The target is an AbrB family transcriptional regulator from Thermoproteaceae.

Target sequence: MGEEEGRRRSRSVDVEGELSKLPVDVSREDDELVVKVGKGRRLPEDEFRNTISKLKRMGFKFDPDTKTWRKRT

Starting antibody Fv, with VH and VL each numbered sequentially: VH: QLQLQESGPGLVKPSETLTLTCTVSGGSISGLFDLWVWIRQPPGKGLEWIGHIDDDGDADYNPSLKSRVTVSVDTSKNQFSLKLNSVAATDTALYYCAREDYWRKPGALDIWGQGTLVTVSS VL: QSALTQPASVSGSPGQSITISCTGTSSNIGRRSYISWYQQHPGKAPELMIYKVSERPSGVSDRFSGSKSGNTASLTISGLQAEDEADYYCSSLASNYRTVFGGGTKLTVL

All structures and binding outcomes here are computational predictions, and none comes from an assay.

## Design 1: VL P57L

VL P57, in CDR-L2, makes no lasting contact with the target. The binder bearing P57L is predicted to perform like the starting Fv, which remains the incumbent. Leucine also fails to engage the target, which probably explains the tie.

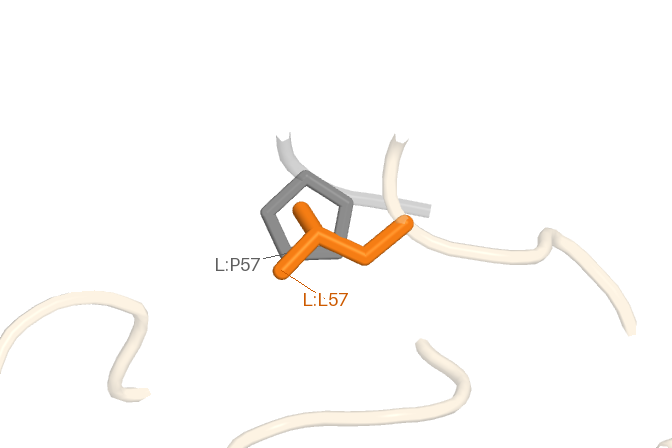
VL P57L, with the old side chain gray and the new one orange; target residues, blue in close-ups, are too distant to appear. Dashes in these pictures mark polar contacts in a single prediction; the description keeps to bonds found in a majority of the models.

## Design 2: VH Y102S

VH Y102, in CDR-H3, rests against target F62. With Y102S, predicted binding moves upward, and this design becomes the incumbent. Serine only grazes target F62, P64 and K67. No strong new contact explains the gain, though a smaller residue may let the loop settle more comfortably.

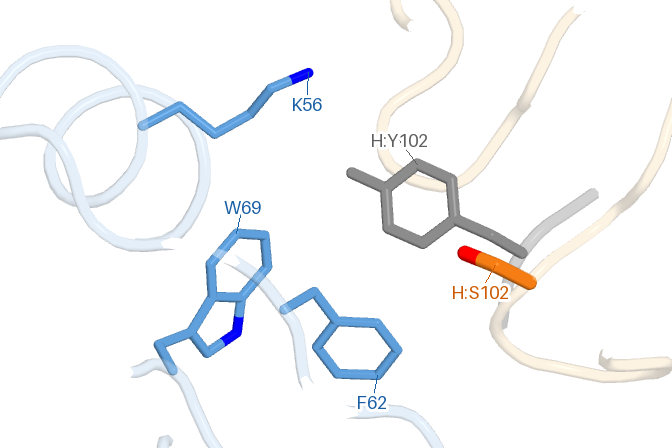
VH Y102S with target K56, F62 and W69.

## Design 3: VL R31G/Y34S

In CDR-L1, VL R31 has no stable target contact, while VL Y34 hydrogen-bonds to the backbone of target P64 and lies against target D65. The computed effect of R31G/Y34S on binding is favorable, and both mutations are kept.

VL G31 just brushes target D65, while VL S34 makes backbone and side-chain hydrogen bonds with it. Nearby, VL S33 gains a backbone hydrogen bond to that aspartate, and VL R32 packs against it and adds a salt bridge to target D63. In exchange, VH D55 loses its salt bridge to target K56, VH D58 its packing with target K61, and VL Y97 its hydrogen bond to target D63. The loop seems to fit better around the acidic turn, but neither mutation can be credited alone.

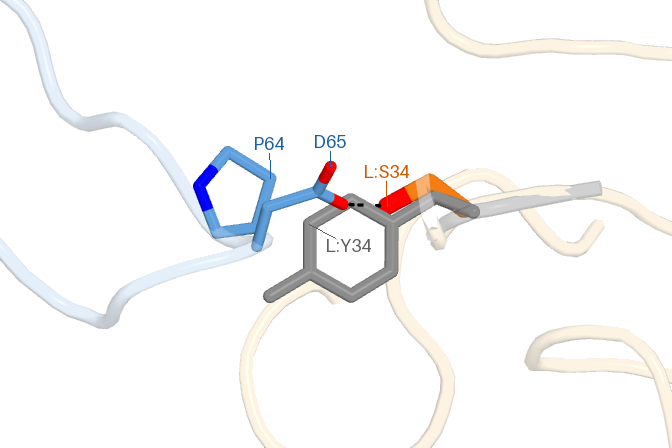
VL Y34S with target P64 and D65, the old binder overlaid on the new pose.

## Design 4: VH W103H

VH W103, in CDR-H3, packs against target F62 and K67 and forms a backbone hydrogen bond with the latter. Carrying W103H, the binder is expected to bind far less readily, so the incumbent stays. The mutant cannot be placed reliably on the target, leaving its contacts unknown. Plausibly, the smaller, more polar histidine cannot replace tryptophan's broad packing surface.

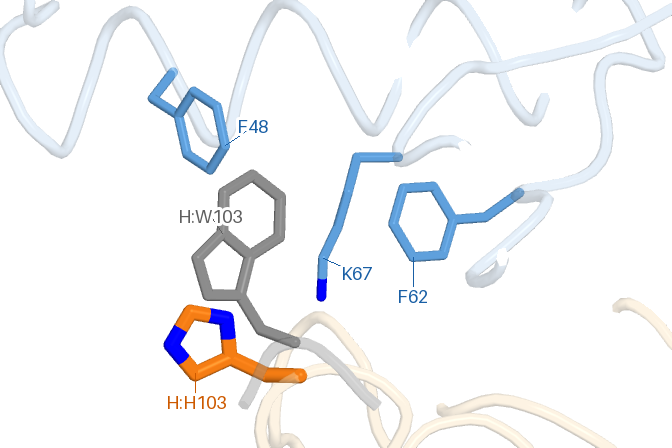
VH W103H with target F48, F62 and K67.

## Design 5: VL Y97E

VL Y97, in CDR-L3, lies against target K61 and D63. With Y97E, the modelled binder appears to bind far less tightly, and the mutation is dropped. Glutamate still touches target D63, but brings negative charge beside negative charge, so repulsion is a likely cause.

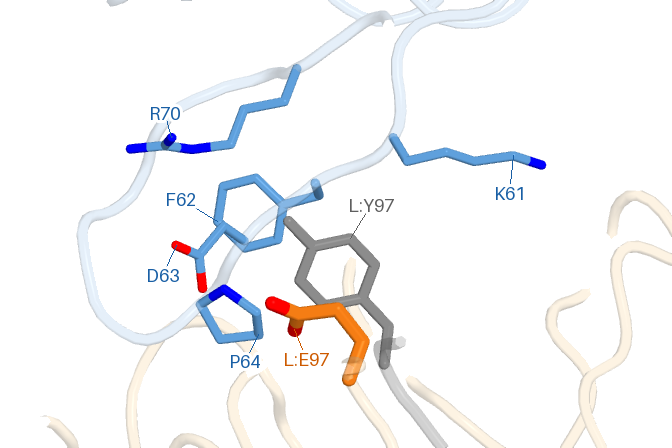
VL Y97E with target K61, D63 and P64.

## Design 6: VL Y97D

Aspartate now replaces the same tyrosine, which packs against target K61 and D63. The binder bearing Y97D is predicted to underperform the incumbent by a wide margin and is set aside.

The new carboxylate sits near target D63 without packing against it. VH D55 regains its salt bridge to target K56, but VL R32 loses its bridge to target D63 and VL S33 its hydrogen bonds to target D65. The charge conflict may be unsettling neighboring CDR-L1.

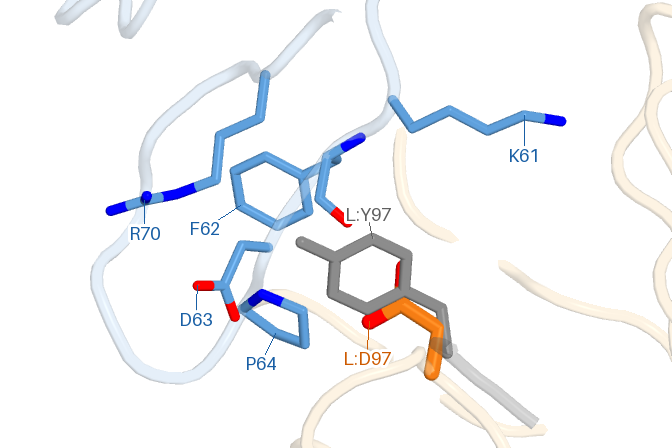
VL Y97D with target K61, D63 and P64.

## Design 7: VH D55H

VH D55, in CDR-H2, has no persistent target contact in the incumbent. Predicted binding rises with D55H, making this the new incumbent. Histidine finds no steady partner either, so the contacts do not explain the improvement.

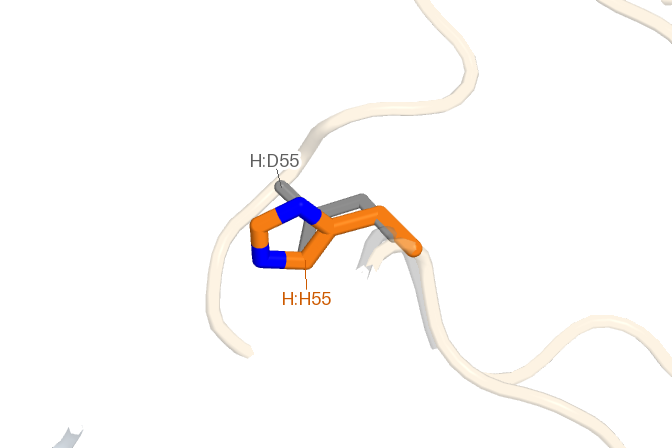
VH D55H, with no target residue near enough to draw.

## Design 8: VH L32Y

VH L32, in CDR-H1, packs against the target's helical residues F48, R49 and I52. The computed effect of L32Y on binding is detrimental, and leucine stays. Tyrosine keeps target R49 and I52 but loses F48, suggesting that a branched aliphatic side chain fits this patch better than a longer, flat one.

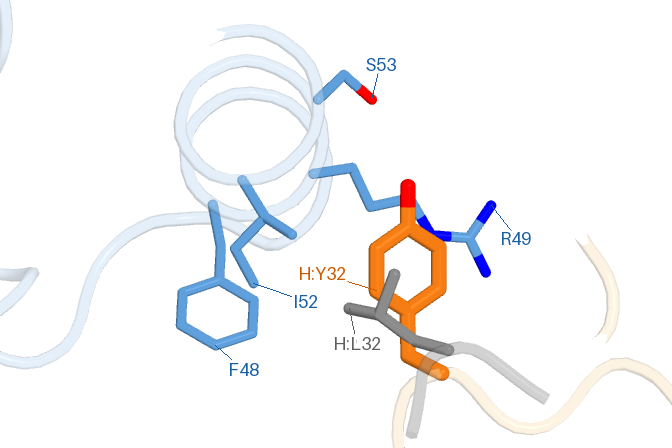
VH L32Y with target F48, R49, I52 and S53.

## Design 9: VL Y97K

Lysine replaces the VL tyrosine that rests on target K61 and D63. Carrying Y97K, the binder is expected to bind less readily, and the incumbent holds.

VL K97 forms salt bridges with target D63 and D65. However, VL R32 loses its bridge to the former and its packing against the latter, and VL S33 loses its backbone hydrogen bond to target D65. Lysine may be competing for carboxylates that CDR-L1 already serves, while giving up the ring's packing.

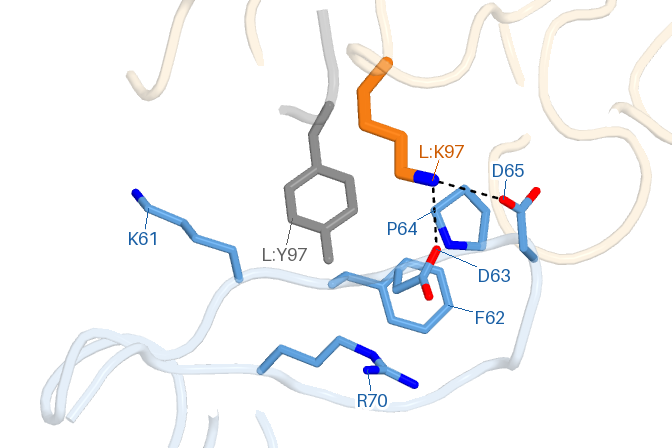
VL Y97K with target K61, D63 and D65.

## Design 10: VL S33L

VL S33, in CDR-L1, makes backbone and side-chain hydrogen bonds with target D65. With S33L, the modelled binder appears to bind more tightly and becomes the incumbent. Leucine preserves the backbone bond and trades the hydroxyl's bond for packing against the aspartate. Water competes for exposed hydrogen bonds, so the added surface contact may be worth more here.

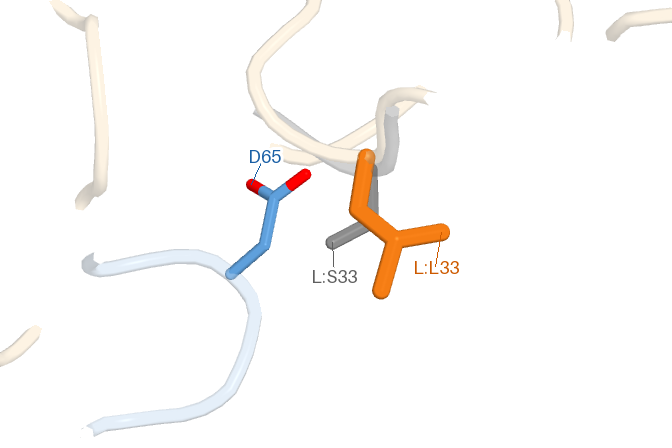
VL S33L with target D65.

## Design 11: VL R32K

VL R32 forms salt bridges with target D63 and D65 and packs against the latter. The binder bearing R32K is predicted to fall far short of the incumbent, so arginine is retained.

Lysine only skims target D65. VL L33 loses its packing there, VL S34 its backbone hydrogen bond, and VH S102 its contact with target F62. A new backbone hydrogen bond between VH S30 and target R49, and packing of VL Y97 against target P64, do not compensate. Charge alone seems insufficient: arginine's wide guanidinium group can probably span the aspartates from here in a way that lysine's amine cannot.

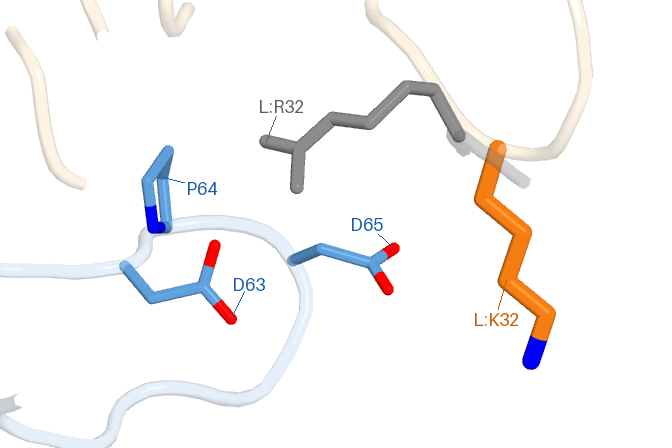
VL R32K with target D63, P64 and D65.

## Design 12: VL Y97K alongside VL L33

Y97K is now made in the incumbent carrying VL S33L, where the tyrosine still lies against target K61 and D63. Predicted binding moves downward, and the mutation is not kept. This time lysine packs against target D63 without forming salt bridges. The decline in both backgrounds points to loss of the ring as the shared cost.

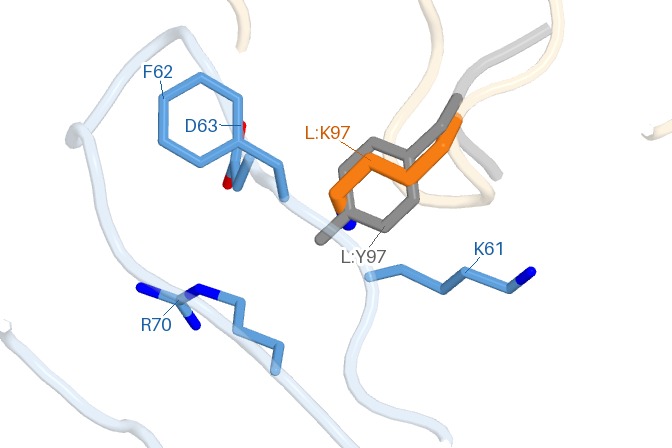
VL Y97K with target K61, F62 and D63.

## Design 13: VH D54I

VH D54, in CDR-H2, forms a salt bridge with target K56 in the incumbent. The computed effect of D54I on binding is strongly detrimental, and aspartate stays. The Fv adopts a different pose, with isoleucine against target R41 and R42. Removing the charge pair probably costs an anchor for the previous orientation.

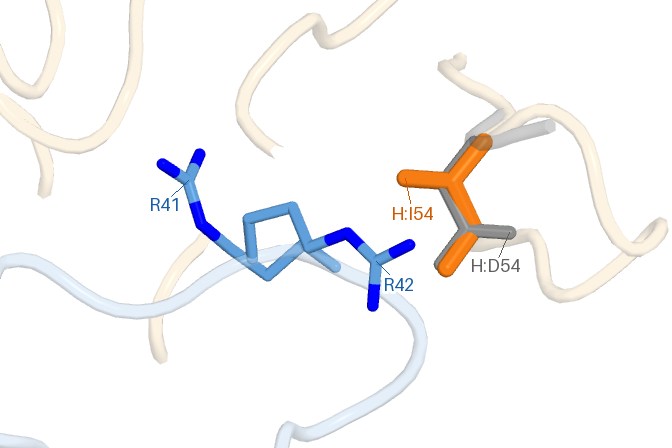
VH D54I with target R41 and R42, the old binder overlaid on the new pose.

## Design 14: VL Y97G

Glycine removes the VL side chain that contacts target K61 and D63. Carrying Y97G, the binder is expected to bind less readily, leaving the incumbent in place. VL G97 makes no sustained contact, and VH S102 loses its packing against target F62. The penalty is smaller than with the acidic replacements, consistent with those adding repulsion to lost packing.

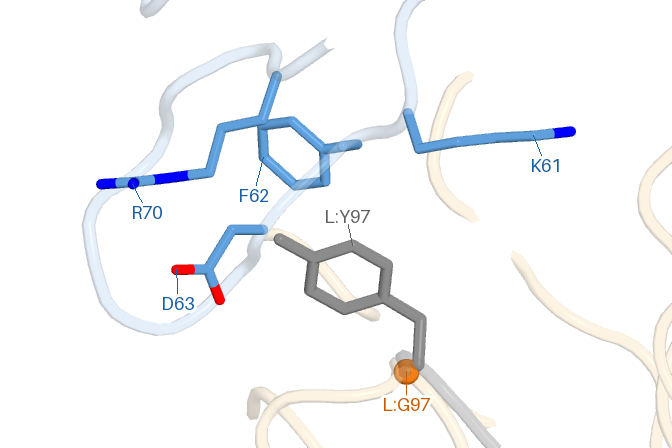
VL Y97G with target K61, F62 and D63.

## Design 15: VL G31D/S34G

VL G31 lightly touches target D65, while VL S34 holds it through backbone and side-chain hydrogen bonds. With G31D/S34G, the modelled binder appears to bind less tightly, and neither mutation is kept.

VL D31 remains in marginal contact, VL G34 retains only the backbone bond, and VH S102 no longer packs against target F62. The missing hydroxyl, the added negative charge or greater loop flexibility could each contribute, and this design cannot separate them.

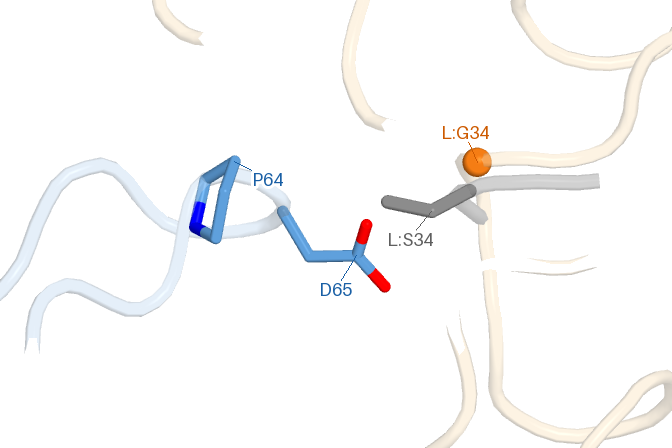
VL S34G with target P64 and D65.

## Design 16: VL Y97Q

Neutral, polar glutamine replaces the VL tyrosine lying against target K61 and D63. The binder bearing Y97Q is predicted to underperform the incumbent and is discarded. Glutamine packs against target D63 but, like every other replacement tried here, misses target K61. The ring's ability to cover both is its likely advantage.

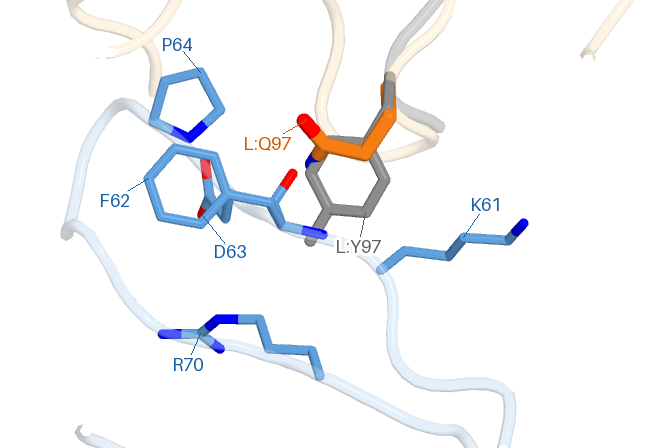
VL Y97Q with target K61, D63 and P64.

## The final design and what the predictions favor

The best binder is design 10, which carries VH D55H/Y102S and VL R31G/S33L/Y34S. It is predicted to bind far better than the starting Fv, and its interface is modelled with confidence.

Final sequence: VH: QLQLQESGPGLVKPSETLTLTCTVSGGSISGLFDLWVWIRQPPGKGLEWIGHIDHDGDADYNPSLKSRVTVSVDTSKNQFSLKLNSVAATDTALYYCAREDSWRKPGALDIWGQGTLVTVSS VL: QSALTQPASVSGSPGQSITISCTGTSSNIGGRLSISWYQQHPGKAPELMIYKVSERPSGVSDRFSGSKSGNTASLTISGLQAEDEADYYCSSLASNYRTVFGGGTKLTVL

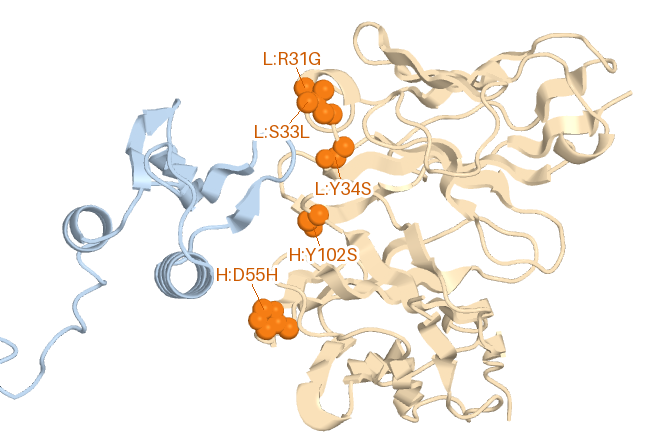
The final complex, with the target pale blue, the binder pale orange and side chains that differ from the start as orange spheres.

On the target's hydrophobic surface, the predictions favor well-fitted nonpolar side chains: VH L32 against target F48, R49 and I52, and VH W103 against target F62 and K67. VH F33 also packs into this surface, and VH P106 and VL L93 meet target P64, though these were never varied. VH 102 does better with serine than tyrosine.

Around target D63 and D65, the predictions favor arginine at VL 32, leucine at VL 33, serine at VL 34 together with glycine at VL 31, and tyrosine at VL 97 reaching across to target K61. Target K56 calls for an acidic partner, supplied by VH D54 and the untested VH D56. Histidine is preferred to aspartate at VH 55, for no evident structural reason.

The changes to avoid most, by predicted binding, are an acid at VL 97, lysine at VL 32, histidine at VH 103 and isoleucine at VH 54. Tyrosine at VH 32, VL G31D/S34G and the other replacements of VL Y97 carry smaller but clear costs.